The target is the bacterial ribosome hibernation promoting factor.

Target sequence: MVQSRVVNLNITFRNTESTEAIKTYAQEKISNCLKKYIHHDVEVYLVLLIEKNRHIADISFHVDGADFTCKEESENLYASIDKLVSALGNQMRKHKEKLTSHHAQR

Starting minibinder: SNEGVKFLMELYEERGKDDLPGLEEIHRMAVEDRAYYKRLLARKRKEGASEEEIAEAEEAVKEQEELVAFLAEQVEKLKAAQQ

Structure prediction before any mutation:
Amino acid sequence: MVQSRVVNLNITFRNTESTEAIKTYAQEKISNCLKKYIHHDVEVYLVLLIEKNRHIADISFHVDGADFTCKEESENLYASIDKLVSALGNQMRKHKEKLTSHHAQR
Amino acid sequence: SNEGVKFLMELYEERGKDDLPGLEEIHRMAVEDRAYYKRLLARKRKEGASEEEIAEAEEAVKEQEELVAFLAEQVEKLKAAQQ
């Protein structure tokens, strides 16, 4: 197993057990999302938590002078990771578009 | 829907059809996930989740059972093909 030099994902499980499938899923989905926007080493922190029927995925990291946080919940941890990745991708895309628009002559 | 089942099927399609150690690993992950979903269902029943939530959890367990059975069958087929 090789840690990605672009994204170092630190996963914490609260009030639930980890499985290799869930860890692998989170690593692949989050890394694939972030590698489109981040091209250097970054520490990323993911908390996977169950409170009764709420399955929460909560991510945070700091990169290029900006803080990014995103929190989503769903009926299971896989679904929560999916929602998190979708929302995070939208945040990163909007951030990139803002930087590109600012640098463009507009 | 069961995103875990979809994920493990994708791994199977990508690398499970002709690599026995890889297929056995995917099967082991499915067995572990089945146990996880069964514990989640038991937790929902103990905590008094709604009938709809319990039915959804029961369906997730059923999908995991079907996946485990499918992968076990693929393991046996691949072993036979390598004899």

The structures and the effects on binding described here all came from computational prediction, and none was measured.

Applied to the starting design, the first trial's Gly4→Tyr + Arg39→His + Glu53→Ser was predicted to strongly disfavor binding. In the binder, Gly4 had grazed the target's Tyr78, Arg39 had formed a salt bridge with the target's Glu17, and Glu53 had hydrogen-bonded to the target's Asn53. The variant could not be placed on the target with confidence. Crowding at position 4 or the loss of polar partners may have been responsible, but the mutations could not be separated.

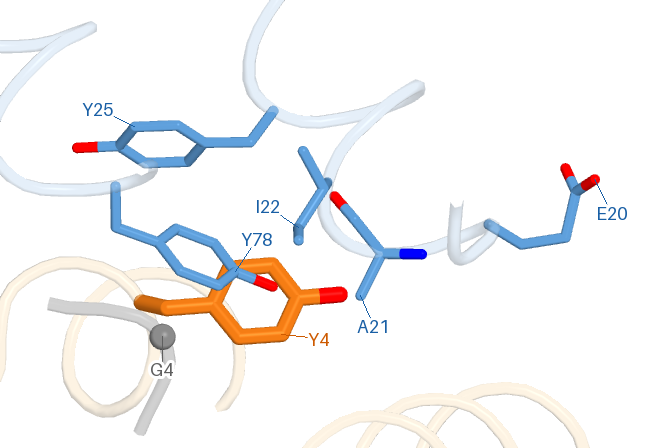
Gly4→Tyr overlaid on the parent's pose near the target's Ala21, Tyr25 and Tyr78, with the old side chain gray, the new one orange and target residues blue. Dashes in these pictures mark polar contacts in a single prediction; the description keeps to bonds found in a majority of the models.

Gly4→Ala alone had a strongly favorable predicted effect. The added methyl group in the binder's first helix packed against the target's Tyr78, which glycine had hardly reached. Elsewhere, binder Tyr36 also met that ring, and binder Glu32 and Glu47 gained hydrogen bonds to the target's Ala21 backbone and Asn53, respectively. Binder Glu3 left Tyr78, and binder Asp33 lost its hydrogen bond to the target's Thr19. Alanine probably filled a small gap while steadying the helix. This design became the parent.

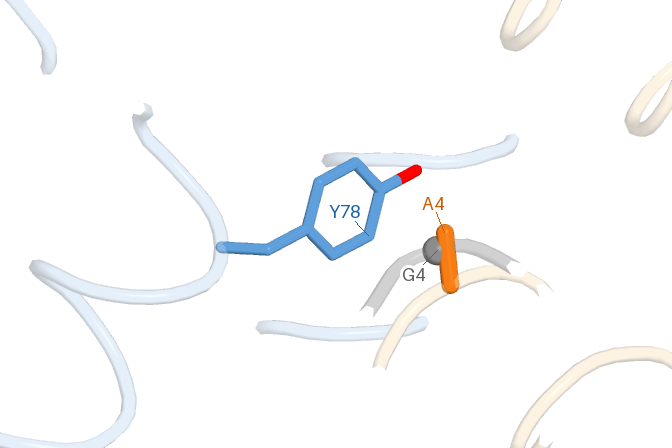
Gly4→Ala beside the target's Tyr78.

With Gln64→Phe, predicted binding deteriorated versus the parent. Neither side chain at this position in the third helix held a contact with the target. Binder Met29 and Arg43 gained packing on the target's Thr24 and Ile50, respectively, while the bond from binder Glu47 to the target's Asn53 disappeared. Any effect was presumably indirect.

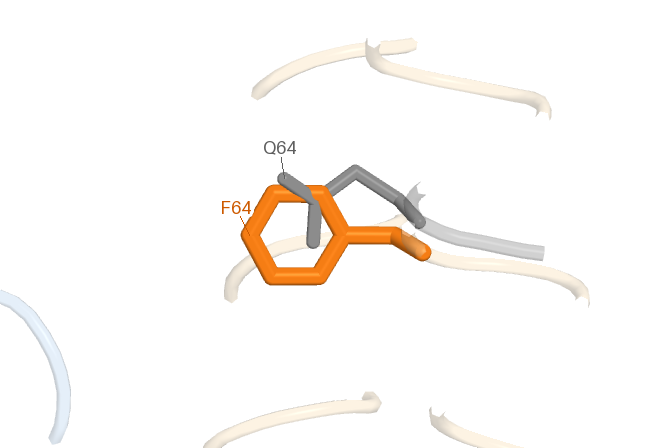
Gln64→Phe, with no target residue near enough to draw.

In the next trial, Phe7→Met was predicted to disfavor binding sharply. From the first helix, the phenyl ring had lain across the target's Thr24, Tyr25 and Glu28. Methionine kept Thr24 and Tyr25 and reached Ala21, but gave up Glu28, and binder Glu32 lost its bond to the target's Ala21 backbone. A broad, rigid ring seemed to suit this helical surface better than a flexible chain.

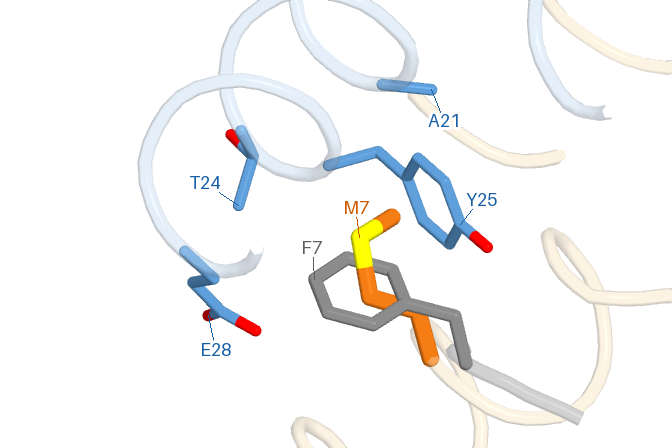
Phe7→Met against the target's Ala21, Thr24, Tyr25 and Glu28.

The computed effect of Leu40→Tyr was highly unfavorable. Leucine, in the second helix, had packed on the target's His55 and Asn76. Tyrosine traded His55 for Glu75, and binder Asp33 stopped packing on the target's Tyr78. The larger ring may have unsettled the way this helix sat.

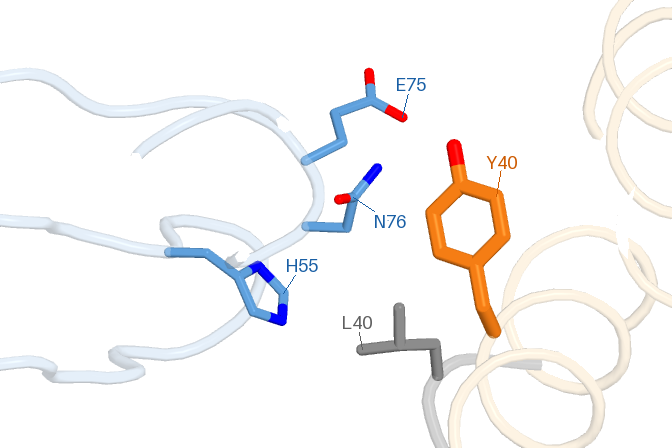
Leu40→Tyr among the target's His55, Glu75 and Asn76.

With Val5→Ala + Leu23→Ala + Glu25→Trp, predicted binding improved over the parent. Binder positions 5 and 23 had no steady target contact before or after. In the second helix, Glu25 had brushed the target's Glu20, whereas tryptophan packed on the target's Thr24, as binder Met29 now did too. Binder Glu3 also no longer lay close to the like charge of the target's Asp82. More nonpolar contact and less repulsion were plausible reasons, though no single mutation could be credited. All three were carried forward in the new parent.

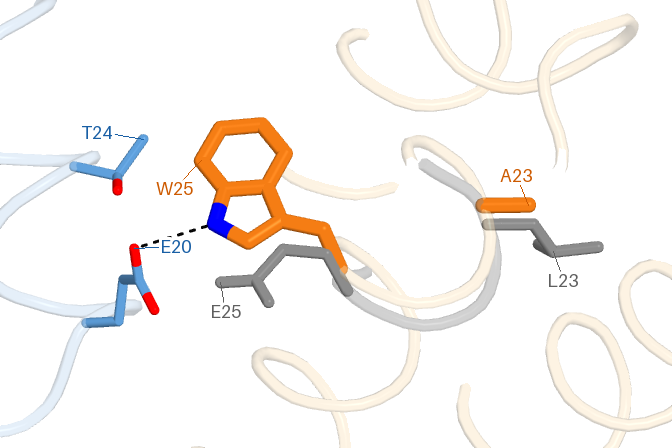
Glu25→Trp and Leu23→Ala, shown with the target's Glu20 and Thr24.

Applied to this parent, Pro21→Ala was predicted to disfavor binding heavily. Neither residue, near the start of the binder's second helix, made steady contact with the target. The only interface change was the return of binder Glu3 toward the target's Asp82, which hardly explained so large a loss. Proline may have helped set the local backbone shape.

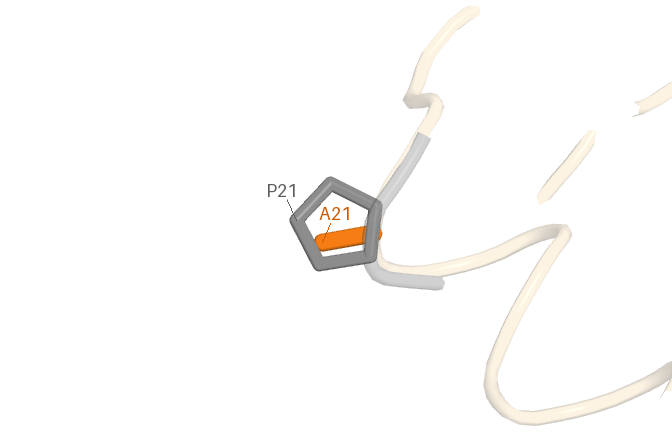
Pro21→Ala, with no target residue within drawing range.

For Leu40→His, the predicted effect on binding was unfavorable. Leucine's packing on the target's Asn76 gave way to glancing contacts with His55, Glu75 and Asn76, and binder Asp33 again lost its packing on the target's Tyr78. The flat, polar ring apparently fitted less snugly than the branched aliphatic chain.

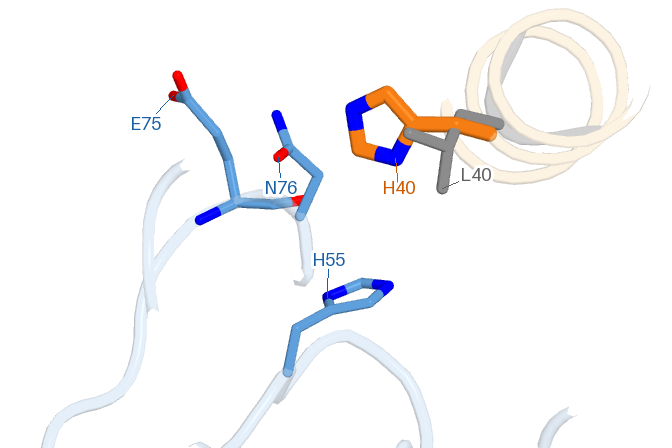
Leu40→His near the target's His55, Glu75 and Asn76.

With Leu11→Glu, modelled binding fell far below the parent's. Leucine, in the first helix, had only skimmed the target's Thr24, and glutamate made no lasting contact. Binder Arg43 gained the target's Ile50, but the binder lost Asp33's packing on Tyr78 and Glu47's bond to Asn53, while its Glu3 approached the target's Asp82. A charge here may have disturbed the binder's own hydrophobic packing, or been unwelcome near an acidic target face.

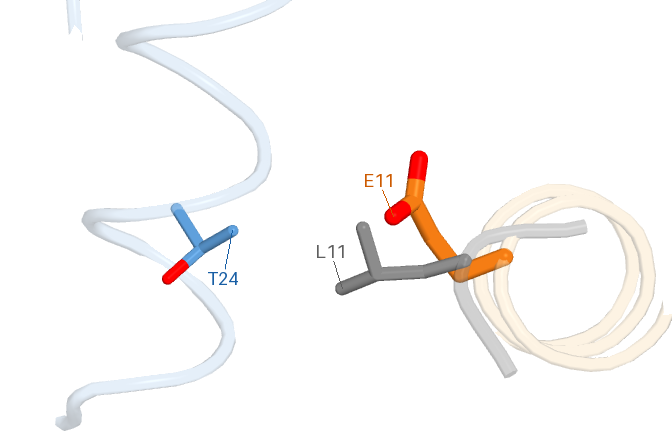
Leu11→Glu beside the target's Thr24.

The combination Asp19→Asn + Pro21→Ala + Met29→Leu was predicted to strongly disfavor binding. Binder positions 19 and 21 stayed clear of the target, and Leu29 packed on the target's Glu20, Ala21 and Thr24, as methionine had. However, binder Glu3 and Glu32 now sat near the target's acidic Asp82 and Glu20, respectively, and the Asp33 packing and Glu47 bond were again lost. Since Pro21→Ala had been very costly alone, this trial said little about leucine at position 29.

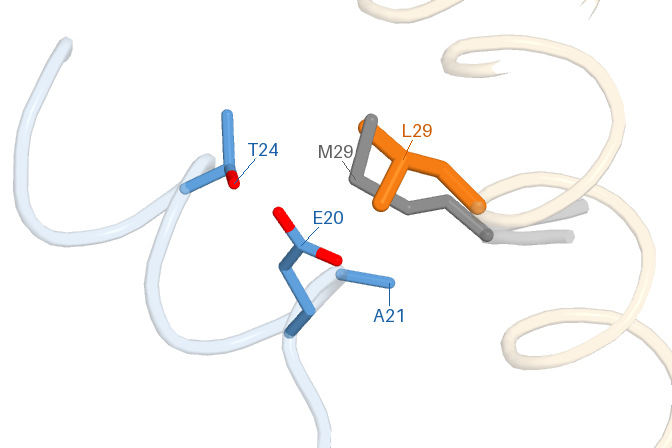
Met29→Leu against the target's Glu20, Ala21 and Thr24.

The computed effect of Trp25→Gln + Tyr36→Phe + Tyr37→Leu, all in the second helix, was unfavorable. In the parent, Trp25 had packed on the target's Thr24 and Tyr37 on its Tyr78, while Tyr36 had lain against the target's Asn76, Leu77 and Tyr78 and hydrogen-bonded to the Leu77 backbone. In the variant the binder shifted: Gln25 and Leu37 had no steady partners, Phe36 moved to the target's Glu17 and Thr19, and binder Glu3 and Phe7 met Tyr78. Losing the Tyr36 hydroxyl could have released an anchor, although that change was not tested alone.

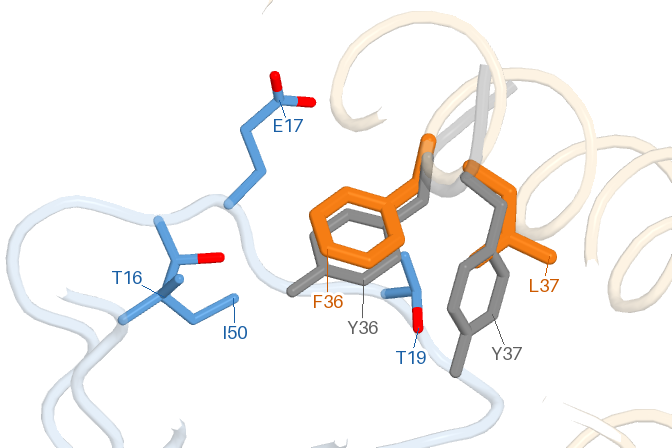
Tyr36→Phe and Tyr37→Leu, with the old binder overlaid on the new pose, near the target's Thr16, Glu17, Thr19 and Ile50.

When Gln64→Phe was tried again, now on the parent carrying Trp25, predicted binding deteriorated steeply. Glutamine still had no steady target contact, and this time the variant had no reliable pose. The contacts offered no explanation, though on both parents a bulky ring may have altered how the binder's helices packed together.

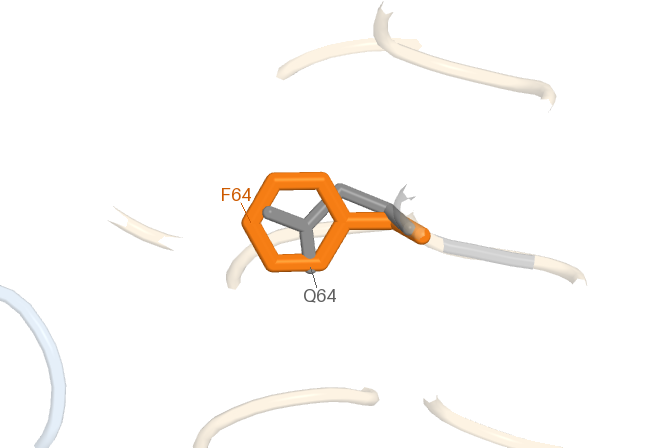
Gln64→Phe overlaid on the parent's pose, with no target residue close enough to show.

Applied to the parent, Tyr36→Leu was predicted to disfavor binding severely. It removed the ring that had packed along the target's Asn76, Leu77 and Tyr78, together with the hydrogen bond to the Leu77 backbone, and no confident complex emerged. Taken with the earlier Phe36 variant, this suggested that both ring and hydroxyl were useful.

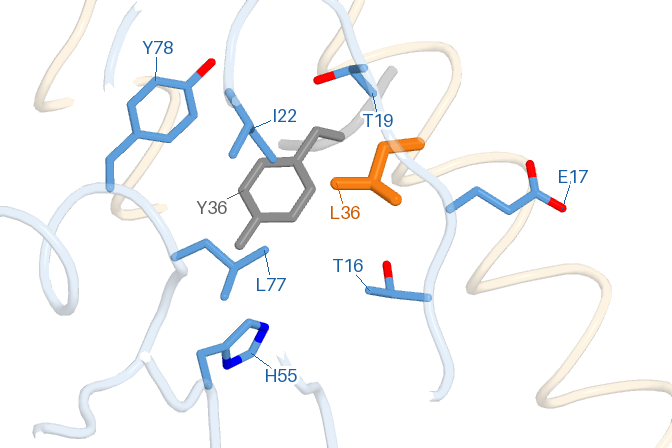
Tyr36→Leu, shown with target residues including Thr19, Ile22, Leu77 and Tyr78.

Leu40→Phe had an unfavorable predicted effect. The ring packed on the target's Glu75 instead of Asn76, and binder Asp33 once more lost its packing on the target's Tyr78. Tyrosine, histidine and phenylalanine had all cost that same contact, pointing to ring shape, more than polarity, as the shared problem.

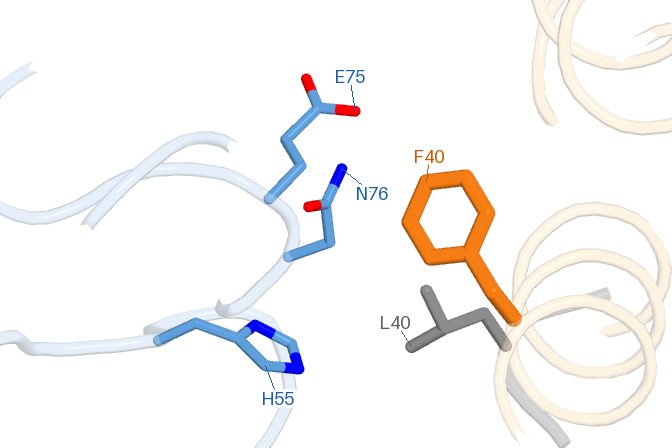
Leu40→Phe near the target's His55, Glu75 and Asn76.

With Glu32→Asp + Arg39→Lys + Glu47→Asp, modelled binding declined versus the parent. These mutations in the second helix kept each charge but shortened the side chains. Asp32 still packed on the target's Thr19, but lost glutamate's packing on Glu20 and its bonds to the Glu20 and Ala21 backbone. Asp47 no longer reached the target's Asn53, and binder Asp33 lost its packing on the target's Tyr78. Lys39 formed a salt bridge with the target's Glu17, which arginine had barely reached in this parent, but that apparently did not make up for the losses.

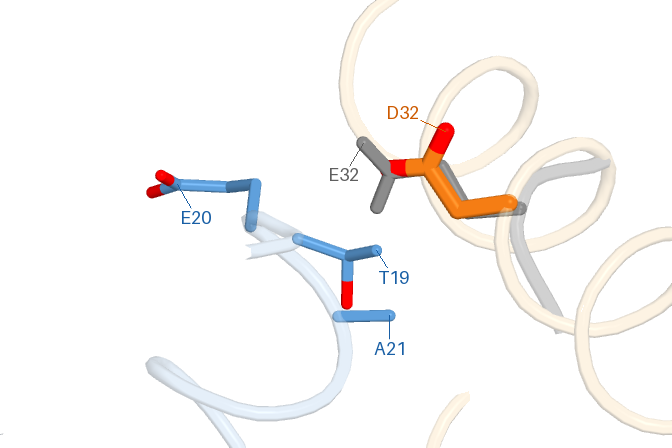
Glu32→Asp beside the target's Thr19, Glu20 and Ala21.

Glu3→Pro + Phe7→Met + Met29→Ala was predicted to greatly disfavor binding. Binder Glu3 had only lightly touched the target's Tyr25 and Asp82, but Phe7 and Met29 had together covered the target helix from Glu20 to Glu28. The variant found no dependable pose. Phe7→Met had already been very costly alone, so the contributions of proline and alanine remained unknown.

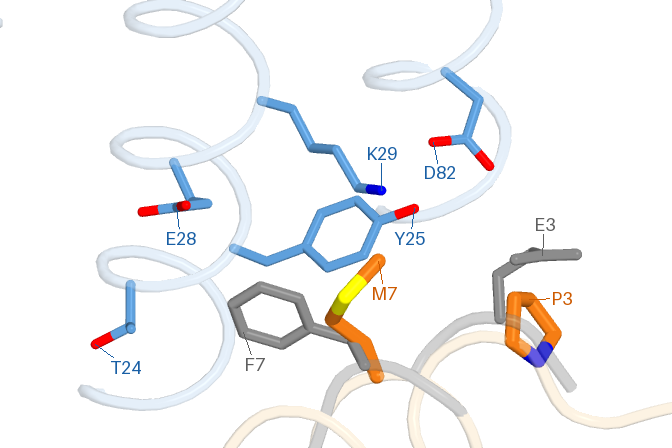
Phe7→Met and Glu3→Pro overlaid on the parent's pose, near the target's Thr24, Tyr25, Glu28, Lys29 and Asp82.

For Glu14→Lys + Met29→Ile + Ala55→Glu, the computed effect was strongly unfavorable. Of these binder residues, only Met29 had been in steady contact, packing on the target's Glu20, Ala21 and Thr24. The variant's placement was uncertain. Isoleucine, branched close to the backbone, may have fitted poorly there, but the charge changes could also have mattered.

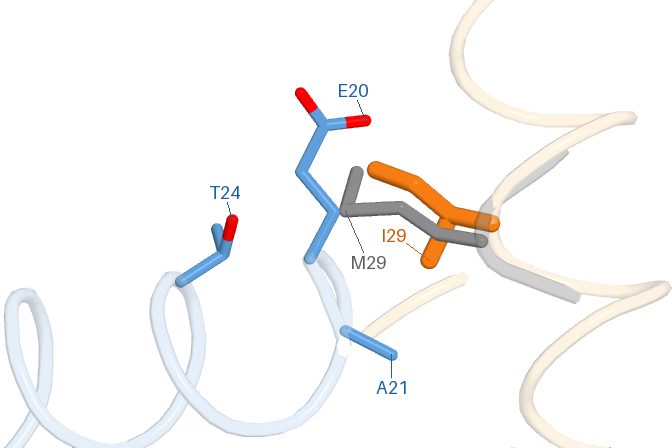
Met29→Ile, shown with the target's Glu20, Ala21 and Thr24.

With Glu53→Met, predicted binding held steady versus the parent. This glutamate in the third helix no longer had the bond to the target's Asn53 seen in the starting design, and methionine merely grazed the target's Glu75. Little was lost or gained at this edge of the interface, and the parent was kept.

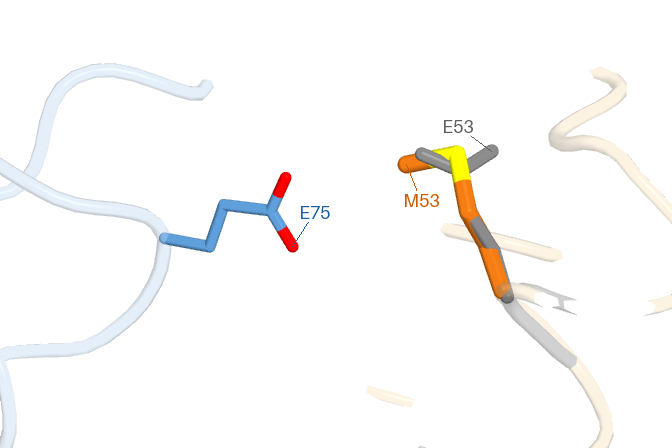
Glu53→Met near the target's Glu75.

Applied to the parent, Phe7→Lys + Leu11→Tyr + Met29→Tyr was predicted to disfavor binding drastically. All three binder residues had touched the target's Thr24, Phe7 and Met29 firmly and Leu11 lightly. The variant could not be confidently positioned. A charge in place of the phenyl ring and added bulk nearby probably spoiled the fit, though their shares could not be told apart.

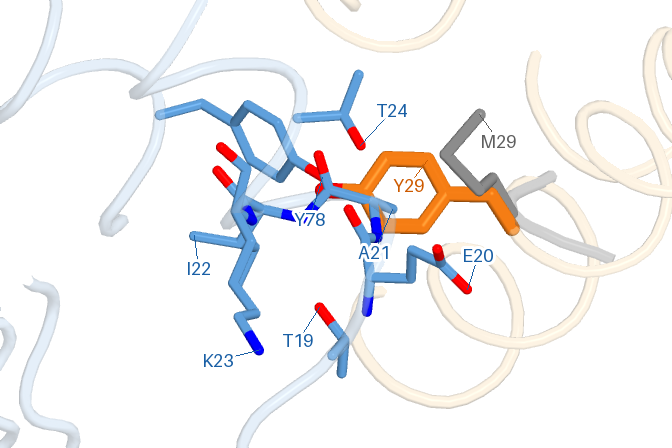
Met29→Tyr overlaid on the parent's pose, with target residues including Glu20, Ala21, Thr24 and Tyr78.

The best design overall carried Gly4→Ala + Val5→Ala + Leu23→Ala + Glu25→Trp. It was predicted to bind far better than the starting design, with a confidently modelled interface.

Final sequence: SNEAAKFLMELYEERGKDDLPGAEWIHRMAVEDRAYYKRLLARKRKEGASEEEIAEAEEAVKEQEELVAFLAEQVEKLKAAQQ

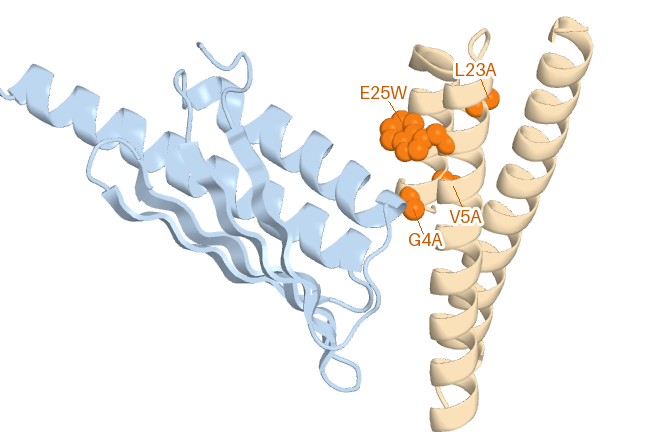
The final complex, with the target pale blue, the binder pale orange and the side chains that differ from the start as orange spheres.

The predictions favored a binder that enclosed the target's Tyr78 and covered the helix around its Thr24. Around Tyr78, that meant a small alanine at binder position 4, a hydrogen-bonding Asp33, and tyrosines at 36 and 37, with Tyr36 also bonding to the target's Leu77 backbone. Along the target helix, it meant an aromatic Phe7 beside the nonpolar Met29 and Trp25. The evidence was firmest for Ala4, Phe7 and Tyr36, since positions 25, 29 and 37 changed only in combinations and position 33 was never varied.

Around these patches, the predictions favored leucine at binder position 40 against the target's Asn76, and glutamates at 32 and 47 long enough to reach the target's Glu20 and Ala21 backbone and its Asn53. Binder Arg43 added a hydrogen bond to the target's Lys52 backbone, while position 53 tolerated methionine. They argued against rings at binder position 40, a charge in place of Leu11, and probably acidic side chains close to the target's Glu20 or Asp82. They also favored keeping the binder's Pro21 and Gln64, whose replacement was costly even though neither made steady contact with the target.